# Reading an antibody interface with a siderophore-interacting protein

The target is a siderophore-interacting protein C-terminal domain-containing protein from Micrococcales; the sequence used may be one domain of it. Its binding site combines helix, strand and loop residues.

Target sequence: MIDEPHFLLVGDSRDIPTIAGMLNRLPVGSAGQVYLEVASAIQIRPLPAPEGIAVHWLCRDRAPHPIPARGELAARAVAAWVSEWMPDEQGSHPHPYIMWIGCSTSAPVTQLYRDLADRLGDAHLHHPHY

The binder is an antibody Fv, with this starting sequence: VH: QVQLQESGPGLVKPSETLSLTCTVSGFSISNYDWHWVRQAPGKGLEWLGVIFSPGLSNYNTPFTSRLTISVDTSKNQFSLKLSSVTAADTAVYYCARQDGQALLHWGQGTLVTVSS VL: EIVLTQSPDFQSVTPKEKVTITCRASQSVESNLHWYQQKPDQSPKLLIKHATELESGIPSRFSGSGSGTDFTLTINSLEAEDAATYYCQQSDNAPLTFGQGTKLEIK

Co-folded model of the target and the binder:
Amino acid sequence: MIDEPHFLLVGDSRDIPTIAGMLNRLPVGSAGQVYLEVASAIQIRPLPAPEGIAVHWLCRDRAPHPIPARGELAARAVAAWVSEWMPDEQGSHPHPYIMWIGCSTSAPVTQLYRDLADRLGDAHLHHPHY
Amino acid sequence: QVQLQESGPGLVKPSETLSLTCTVSGFSISNYDWHWVRQAPGKGLEWLGVIFSPGLSNYNTPFTSRLTISVDTSKNQFSLKLSSVTAADTAVYYCARQDGQALLHWGQGTLVTVSS
Amino acid sequence: EIVLTQSPDFQSVTPKEKVTITCRASQSVESNLHWYQQKPDQSPKLLIKHATELESGIPSRFSGSGSGTDFTLTINSLEAEDAATYYCQQSDNAPLTFGQGTKLEIK
Repeated sequence: MIDEPHFLLVGDSRDIPTIAGMLNRLPVGSAGQVYLEVASAIQIRPLPAPEGIAVHWLCRDRAPHPIPARGELAARAVAAWVSEWMPDEQGSHPHPYIMWIGCSTSAPVTQLYRDLADRLGDAHLHHPHY
Repeated sequence: QVQLQESGPGLVKPSETLSLTCTVSGFSISNYDWHWVRQAPGKGLEWLGVIFSPGLSNYNTPFTSRLTISVDTSKNQFSLKLSSVTAADTAVYYCARQDGQALLHWGQGTLVTVSS
Repeated sequence: EIVLTQSPDFQSVTPKEKVTITCRASQSVESNLHWYQQKPDQSPKLLIKHATELESGIPSRFSGSGSGTDFTLTINSLEAEDAATYYCQQSDNAPLTFGQGTKLEIK
């Protein structure tokens, strides 16, 4: 629904326990996307989520060559998601989105977070401080 | 100056719900991550959970079924509810603000005793 | 869950001496390890963040070192006010966990 928040949860393999905990507490009707970047498909594990939350695994070893640096696939996913769900920076209206972007040691993700924070100015954007 | 202050009943009966509120001044609650930590008398510190925003929280595994952490942005407060308490839940309860990855600002703590 | 084991549990110390407290993690936490001081009837106070970074306002006699699994908090010239319980805490992976604590008392 237009009035319900739409969630974006993004992390790497170290964020899996944190994101799993968040998903377990989301309301049943929650909608959104999870992107989890891992080095290899062997790191993929079951991740229960509300029906409206789609979980996407981004495997670096299955990406086109050259193999992406840590955080690059996650950053691309965030950029694509923002393009799809937040097309306009102009309005002064609160966006009904909540974004949690982990990958705390990734330079590509940290730079993307900074760009988004400058652009959005929204308190619903979360990232671990460095 | 950031200040966090816990408030709530100091005595709770077994099987009832423990309810605490943390009032925050000096920062907008929407801009940070907020934690609850407890300490049983004479014991160490135990992390209970964190809330990132309304509807987005993470709880320590033993508390998943009993714990609710919520935020009221209009009052600049976040709260703890722990259901079905026993004597094992007797502790000093702290609220804390995350800065970076560390817990920088802490409330003064409030003792909650679970007793008949 | 990452278990943090501190050593020693308790130490009686003389003022002006050097004190070393260790924290060992059951798996690597990189530098995501923090140290807190807790005096009786007070809330914990952050001393060291990210293993080695002294928090603003903390006396320079406190220092931290280590990475991975082995960490040390050092008090280079103990003062009477440093009598307290010290905790390490990791933030590398949920759930966040604390060491069992190290109590320092003045002789």

All structures and binding outcomes here are computed predictions, and none comes from an experiment. Numbering runs sequentially along each chain and follows no antibody scheme. Binder residues are marked VH or VL. Each variant is compared with the working design, the best one up to that point.

## 1. VH F52Y and S57F

Q: In CDR-H2, VH Phe52 rests against target Thr18, Met22 and Trp100 and makes a backbone hydrogen bond to His126. VH Ser57 grazes target Gly21, Met22 and Arg25. How do F52Y and S57F affect the thermodynamic favourability of binding?

A: It is predicted to fall sharply, so the starting design stays. The variant cannot be placed reliably on the target. Crowding by the new ring at VH 57 is plausible, but that edit is not tested alone.

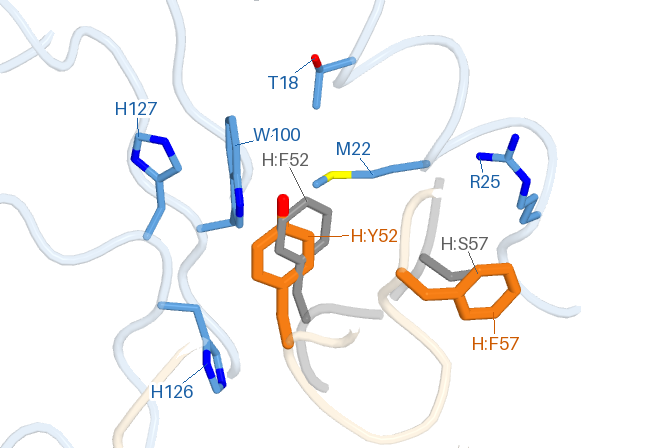
VH F52Y and S57F, with old side chains in gray, new ones in orange, and target Thr18, Met22, Arg25, Trp100, His126 and His127 in blue. Here and below, any dashes link polar atoms that lie close in one sampled model; the text follows the consensus of the predictions, so the two can differ.

## 2. VH F52Y and G100E

Q: VH Phe52 has the same neighbours, and VH Gly100 in CDR-H3 brushes target His129. Is the F52Y and G100E variant a stronger binder than the working design, or a weaker one?

A: Neither; it is predicted to bind about equivalently and is not kept. VH Tyr52 lies against target Met22, Trp100 and His126, retaining the backbone bond, while VH Glu100 finds no steady partner. Hydrogen bonds appear elsewhere without a net benefit. Either aromatic ring seems acceptable at VH 52, which casts suspicion on S57F in the first variant.

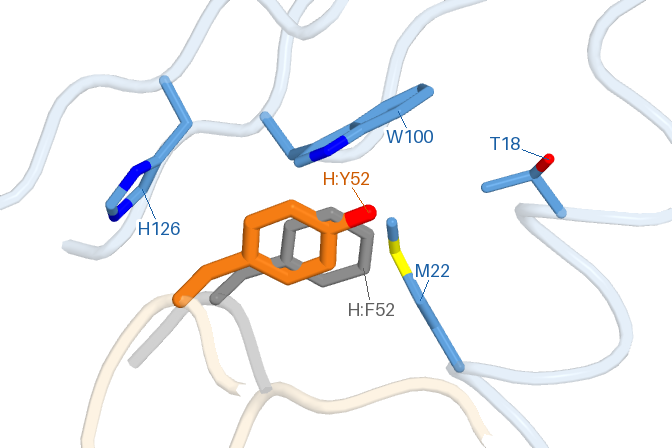
VH F52Y beside target Thr18, Met22, Trp100 and His126.

## 3. VL A94G

Q: VL Ala94 in CDR-L3 sits against target Pro17. Does A94G improve complementarity at the interface?

A: No, predicted binding worsens, and alanine stays. No dependable model of the complex emerges. Glycine removes a methyl group and loosens the backbone, and either change could be the cost.

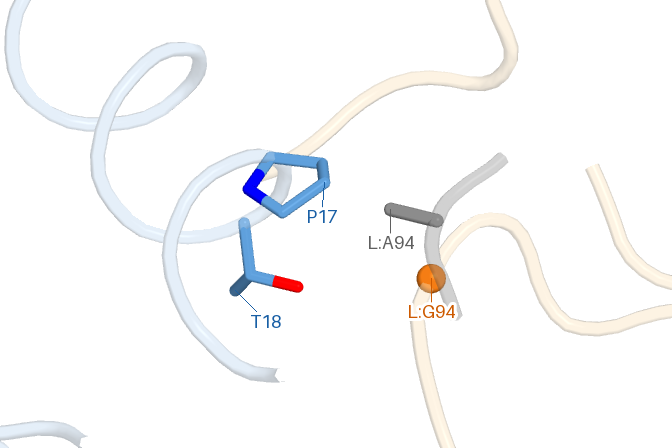
VL A94G beside target Pro17 and Thr18.

## 4. VH G100H

Q: VH Gly100 makes only glancing contact with target His129. Suppose G100H is present. Does the antibody become a poorer binder?

A: Yes, a far poorer one by prediction, and the edit is dropped. The bound arrangement is uncertain, so no contacts explain the loss. The ring may be hard to accommodate in this particular design.

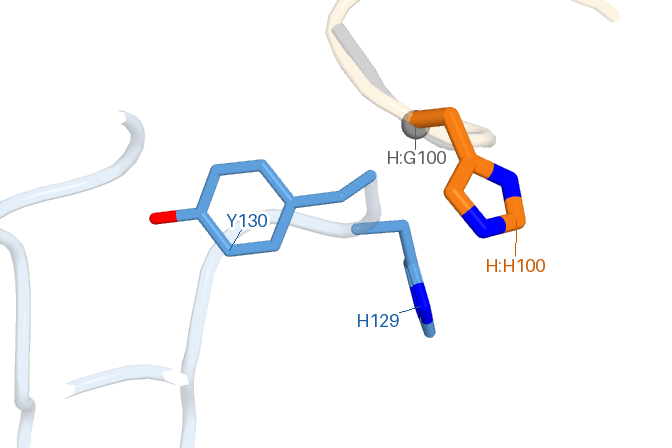
VH G100H laid onto the earlier design's pose, with target His129 and Tyr130.

## 5. VH G55V and N58D

Q: In CDR-H2, VH Gly55 skims target Arg25 and Leu26, and VH Asn58 leans on target Thr18. Is G55V with N58D affinity-enhancing, affinity-reducing or affinity-neutral?

A: Affinity-enhancing in the prediction, and both edits enter the working design. VH Val55 meets target Phe7, and VH Asp58 adds a hydrogen bond to target Thr18. The antibody shifts, gaining CDR-H2 contacts with target Ile98 and His126 but losing the salt bridge from VL Glu30 to target Arg14. Nonpolar burial and a good acceptor for the threonine hydroxyl may both help; their shares cannot be separated.

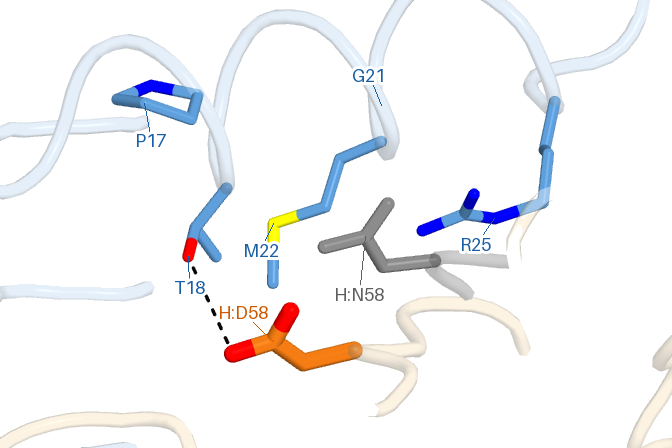
VH N58D beside target Pro17, Thr18, Gly21, Met22 and Arg25.

## 6. VH L56I and Y59F

Q: In CDR-H2, VH Leu56 nestles among target Phe7, Leu9, Met22, Ile98 and Trp100, while VH Tyr59 lies against target Arg25. How do L56I and Y59F affect the favourability of binding?

A: It is computed to go down, so neither edit is kept. VH Ile56 loses target Leu9, VH Phe59 still meets target Arg25, and VH Asp58 gains a salt bridge to that arginine. Isoleucine branches nearer the backbone and may fit the hydrophobic patch less well, though the missing tyrosine hydroxyl could also matter.

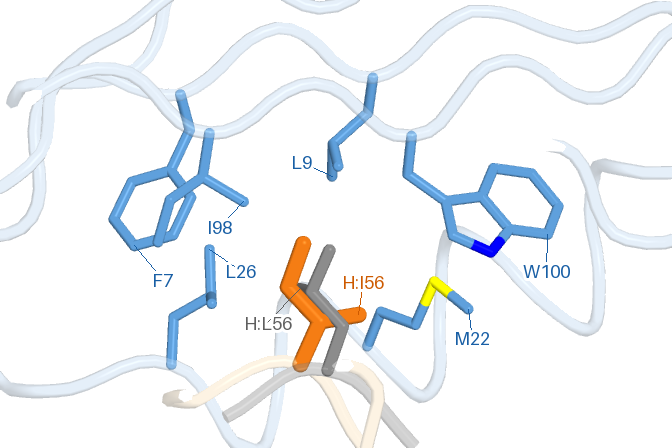
VH L56I among target Phe7, Leu9, Met22, Leu26, Ile98 and Trp100.

## 7. VH V50T and VL N93I

Q: VH Val50 in CDR-H2 just reaches target Tyr130. VL Asn93 in CDR-L3 rests on target Arg14 and hydrogen-bonds to it. Do V50T and N93I give a stronger binder or a weaker one?

A: A stronger one, as modelled, and both edits carry forward. VH Thr50 has no lasting target contact, and VL Ile93 stays against target Arg14 without the hydrogen bond. Isoleucine may suit the arginine's aliphatic stem, but the contacts do not clearly explain the gain.

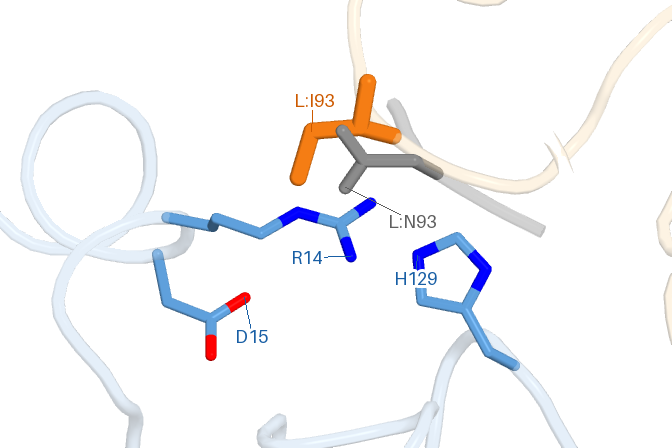
VL N93I beside target Arg14, Asp15 and His129.

## 8. VH Y59K and VL A94G

Q: VH Tyr59 lies against target Arg25, and VL Ala94 now only grazes target Thr18. Do Y59K and A94G improve complementarity?

A: No, predicted binding becomes far worse, and both are discarded. There is no trustworthy structure to inspect. Lysine would put a positive charge beside the arginine, perhaps compounding the penalty seen earlier for A94G alone.

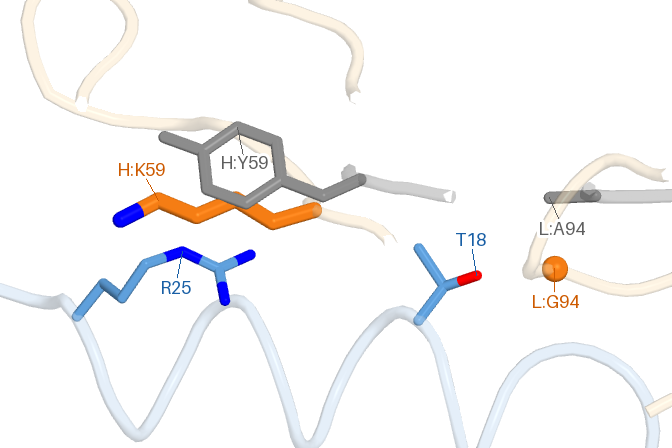
VH Y59K and VL A94G with target Thr18 and Arg25.

## 9. VH S53Y and L56M

Q: In CDR-H2, VH Ser53 makes a backbone hydrogen bond to target His126, and VH Leu56 occupies the hydrophobic patch. Suppose S53Y and L56M are present. Is the binder poorer?

A: Yes, it is predicted to be much poorer, and the working design stands. Its placement is unresolved. A bulky tyrosine might displace the loop, or flexible methionine might fit less snugly than leucine.

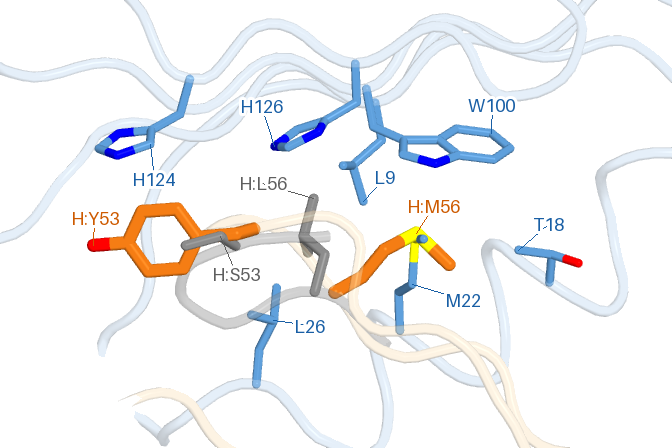
VH S53Y and L56M laid onto the earlier design's pose, with target Leu9, Thr18, Met22, Leu26, Trp100, His124 and His126.

## 10. VH Q101N

Q: VH Gln101 in CDR-H3 touches target His129 and hydrogen-bonds to its backbone. Is Q101N affinity-enhancing, affinity-reducing or affinity-neutral?

A: About affinity-neutral by computation, so glutamine stays. VH Asn101 keeps both interactions and also meets target Tyr130. The shorter amide apparently does the same job.

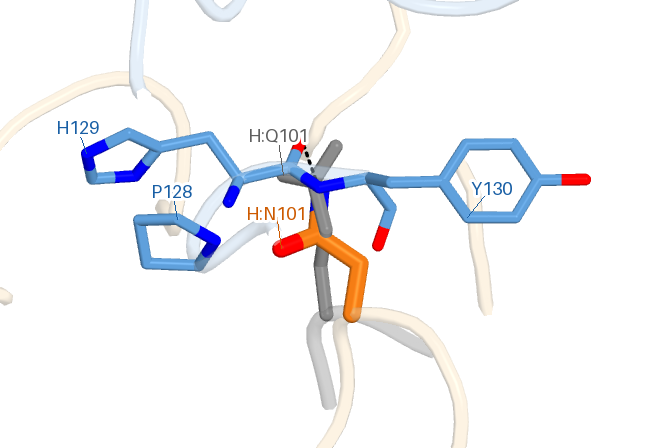
VH Q101N beside target Pro128, His129 and Tyr130.

## 11. VH D58L

Q: VH Asp58 sits against target Thr18 and hydrogen-bonds to it. How does D58L affect the favourability of binding?

A: It drops steeply in the prediction, and aspartate is retained. VH Leu58 touches target Thr18 and Gly21, but its side chain cannot hydrogen-bond. VH Ser57 also loses its hydrogen bonds to target Arg25, although framework VH Thr64 gains a backbone bond there. This spot seems to need a polar group that supports the surrounding network.

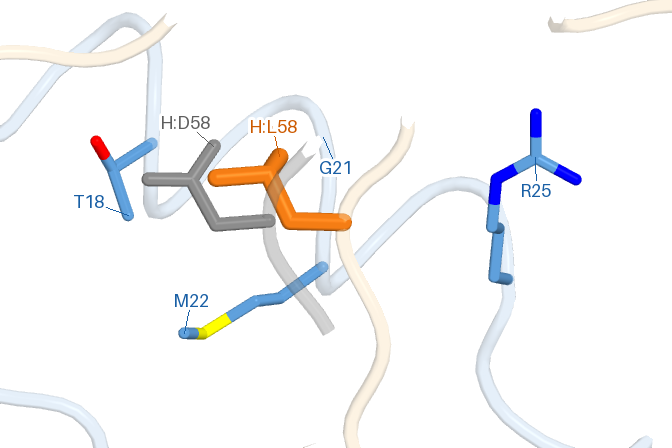
VH D58L beside target Thr18, Gly21, Met22 and Arg25.

## 12. VH S30W

Q: VH Ser30 in CDR-H1 brushes target His124. Which better describes the S30W variant, a stronger binder or a weaker one?

A: Neither; modelled binding is about the same, and serine stays. VH Trp30 settles against target His124, but this contact may be too peripheral to matter.

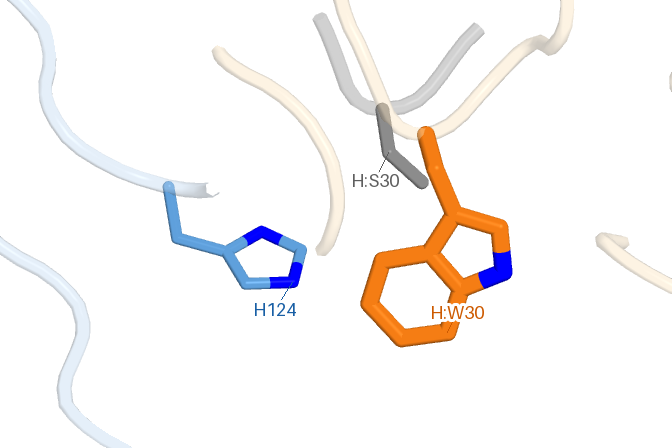
VH S30W beside target His124.

## 13. VH S30T and Q101N

Q: VH Ser30 skims target His124, and VH Gln101 bonds to the backbone of target His129. Do S30T and Q101N improve complementarity?

A: No, predicted binding is essentially unchanged, and neither is adopted. VH Thr30 remains a marginal contact. VH Asn101 meets target His129 and Tyr130, this time without the hydrogen bond, suggesting that the bond is dispensable or offset by the added packing.

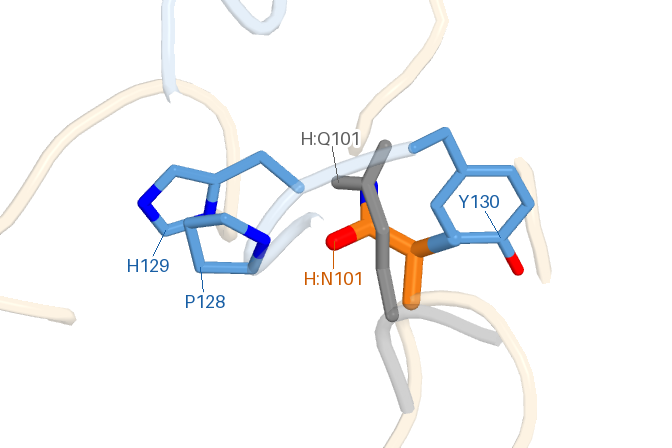
VH Q101N with target Pro128, His129 and Tyr130.

## 14. VH F52D and Q101G

Q: VH Phe52 now sits among target Met22, Trp100, His126 and Pro128, while VH Gln101 holds target His129. Suppose F52D and Q101G are present. Is the binder poorer?

A: Yes, it is expected to be far poorer, and both edits are rejected. No reliable binding geometry is found. Aspartate would put a charge on a largely nonpolar surface, and glycine would remove the side chain that meets target His129; either could be responsible.

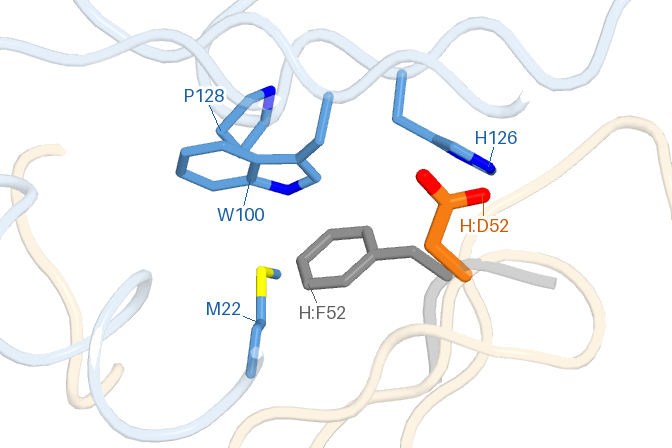
VH F52D laid onto the earlier design's pose, with target Met22, Trp100, His126 and Pro128.

## 15. VH G100H

Q: In the current working design, VH Gly100 has no persistent target contact. Is G100H affinity-enhancing, affinity-reducing or affinity-neutral here?

A: It is predicted to enhance affinity and is kept. VH His100 rests against target Tyr130, plausibly a favourable meeting of rings. The same edit fares far worse in variant 4, so the intervening edits, perhaps through the shift in variant 5, seem to have made room for it.

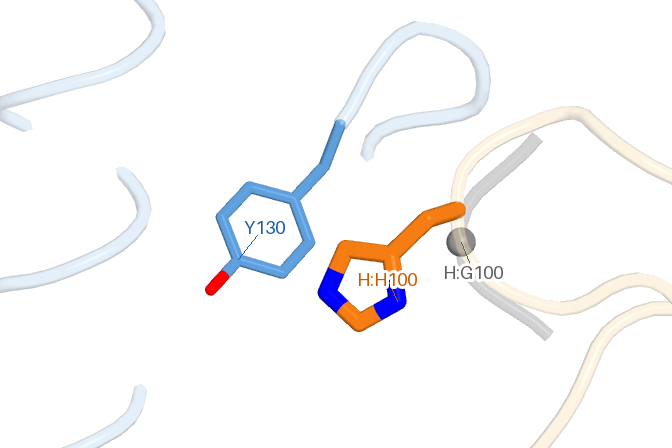
VH G100H beside target Tyr130.

## What the target wants from a binder

Variant 15 is the best overall and is predicted to bind far better than the start. It carries VH V50T, G55V, N58D and G100H, plus VL N93I.

Final sequence: VH: QVQLQESGPGLVKPSETLSLTCTVSGFSISNYDWHWVRQAPGKGLEWLGTIFSPVLSDYNTPFTSRLTISVDTSKNQFSLKLSSVTAADTAVYYCARQDHQALLHWGQGTLVTVSS VL: EIVLTQSPDFQSVTPKEKVTITCRASQSVESNLHWYQQKPDQSPKLLIKHATELESGIPSRFSGSGSGTDFTLTINSLEAEDAATYYCQQSDIAPLTFGQGTKLEIK

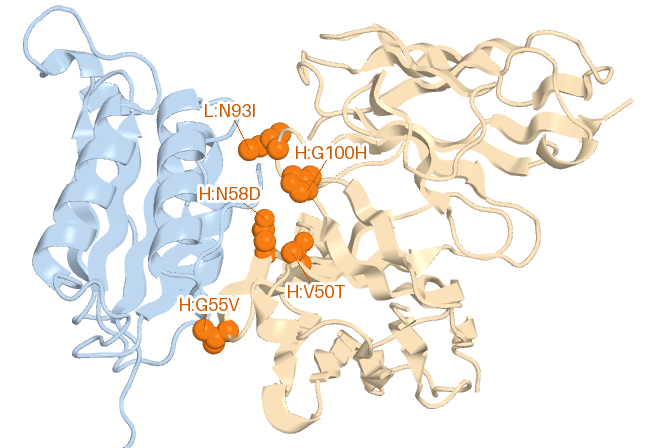
The whole final complex, with the target pale blue, the binder pale orange and side chains that differ from the start as orange spheres.

The predictions favour an interface built around CDR-H2. It calls for an aromatic ring at VH 52 against target Met22 and Trp100, and leucine at VH 56 reaching target Phe7, Leu9 and Ile98. Valine at VH 55 extends this nonpolar face. Beside it, VH Asp58 hydrogen-bonds to target Thr18, small serines at VH 53 and 57 bond to target His126 and Arg25 respectively, and VH Tyr59 flanks that arginine.

CDR-H3 covers the target's C-terminal loop, with either amide at VH 101 and, once the other retained edits are present, histidine at VH 100. VL Asp92 forms a salt bridge with target Arg14, with nonpolar VL Ile93 alongside. VH 30 tolerates both small and large side chains.

The predictions argue against leucine at VH 58 and glycine at VL 94. Paired edits also warn, less conclusively, against charge at VH 52 or 59, bulky rings at VH 53 or 57, and replacing VH Leu56.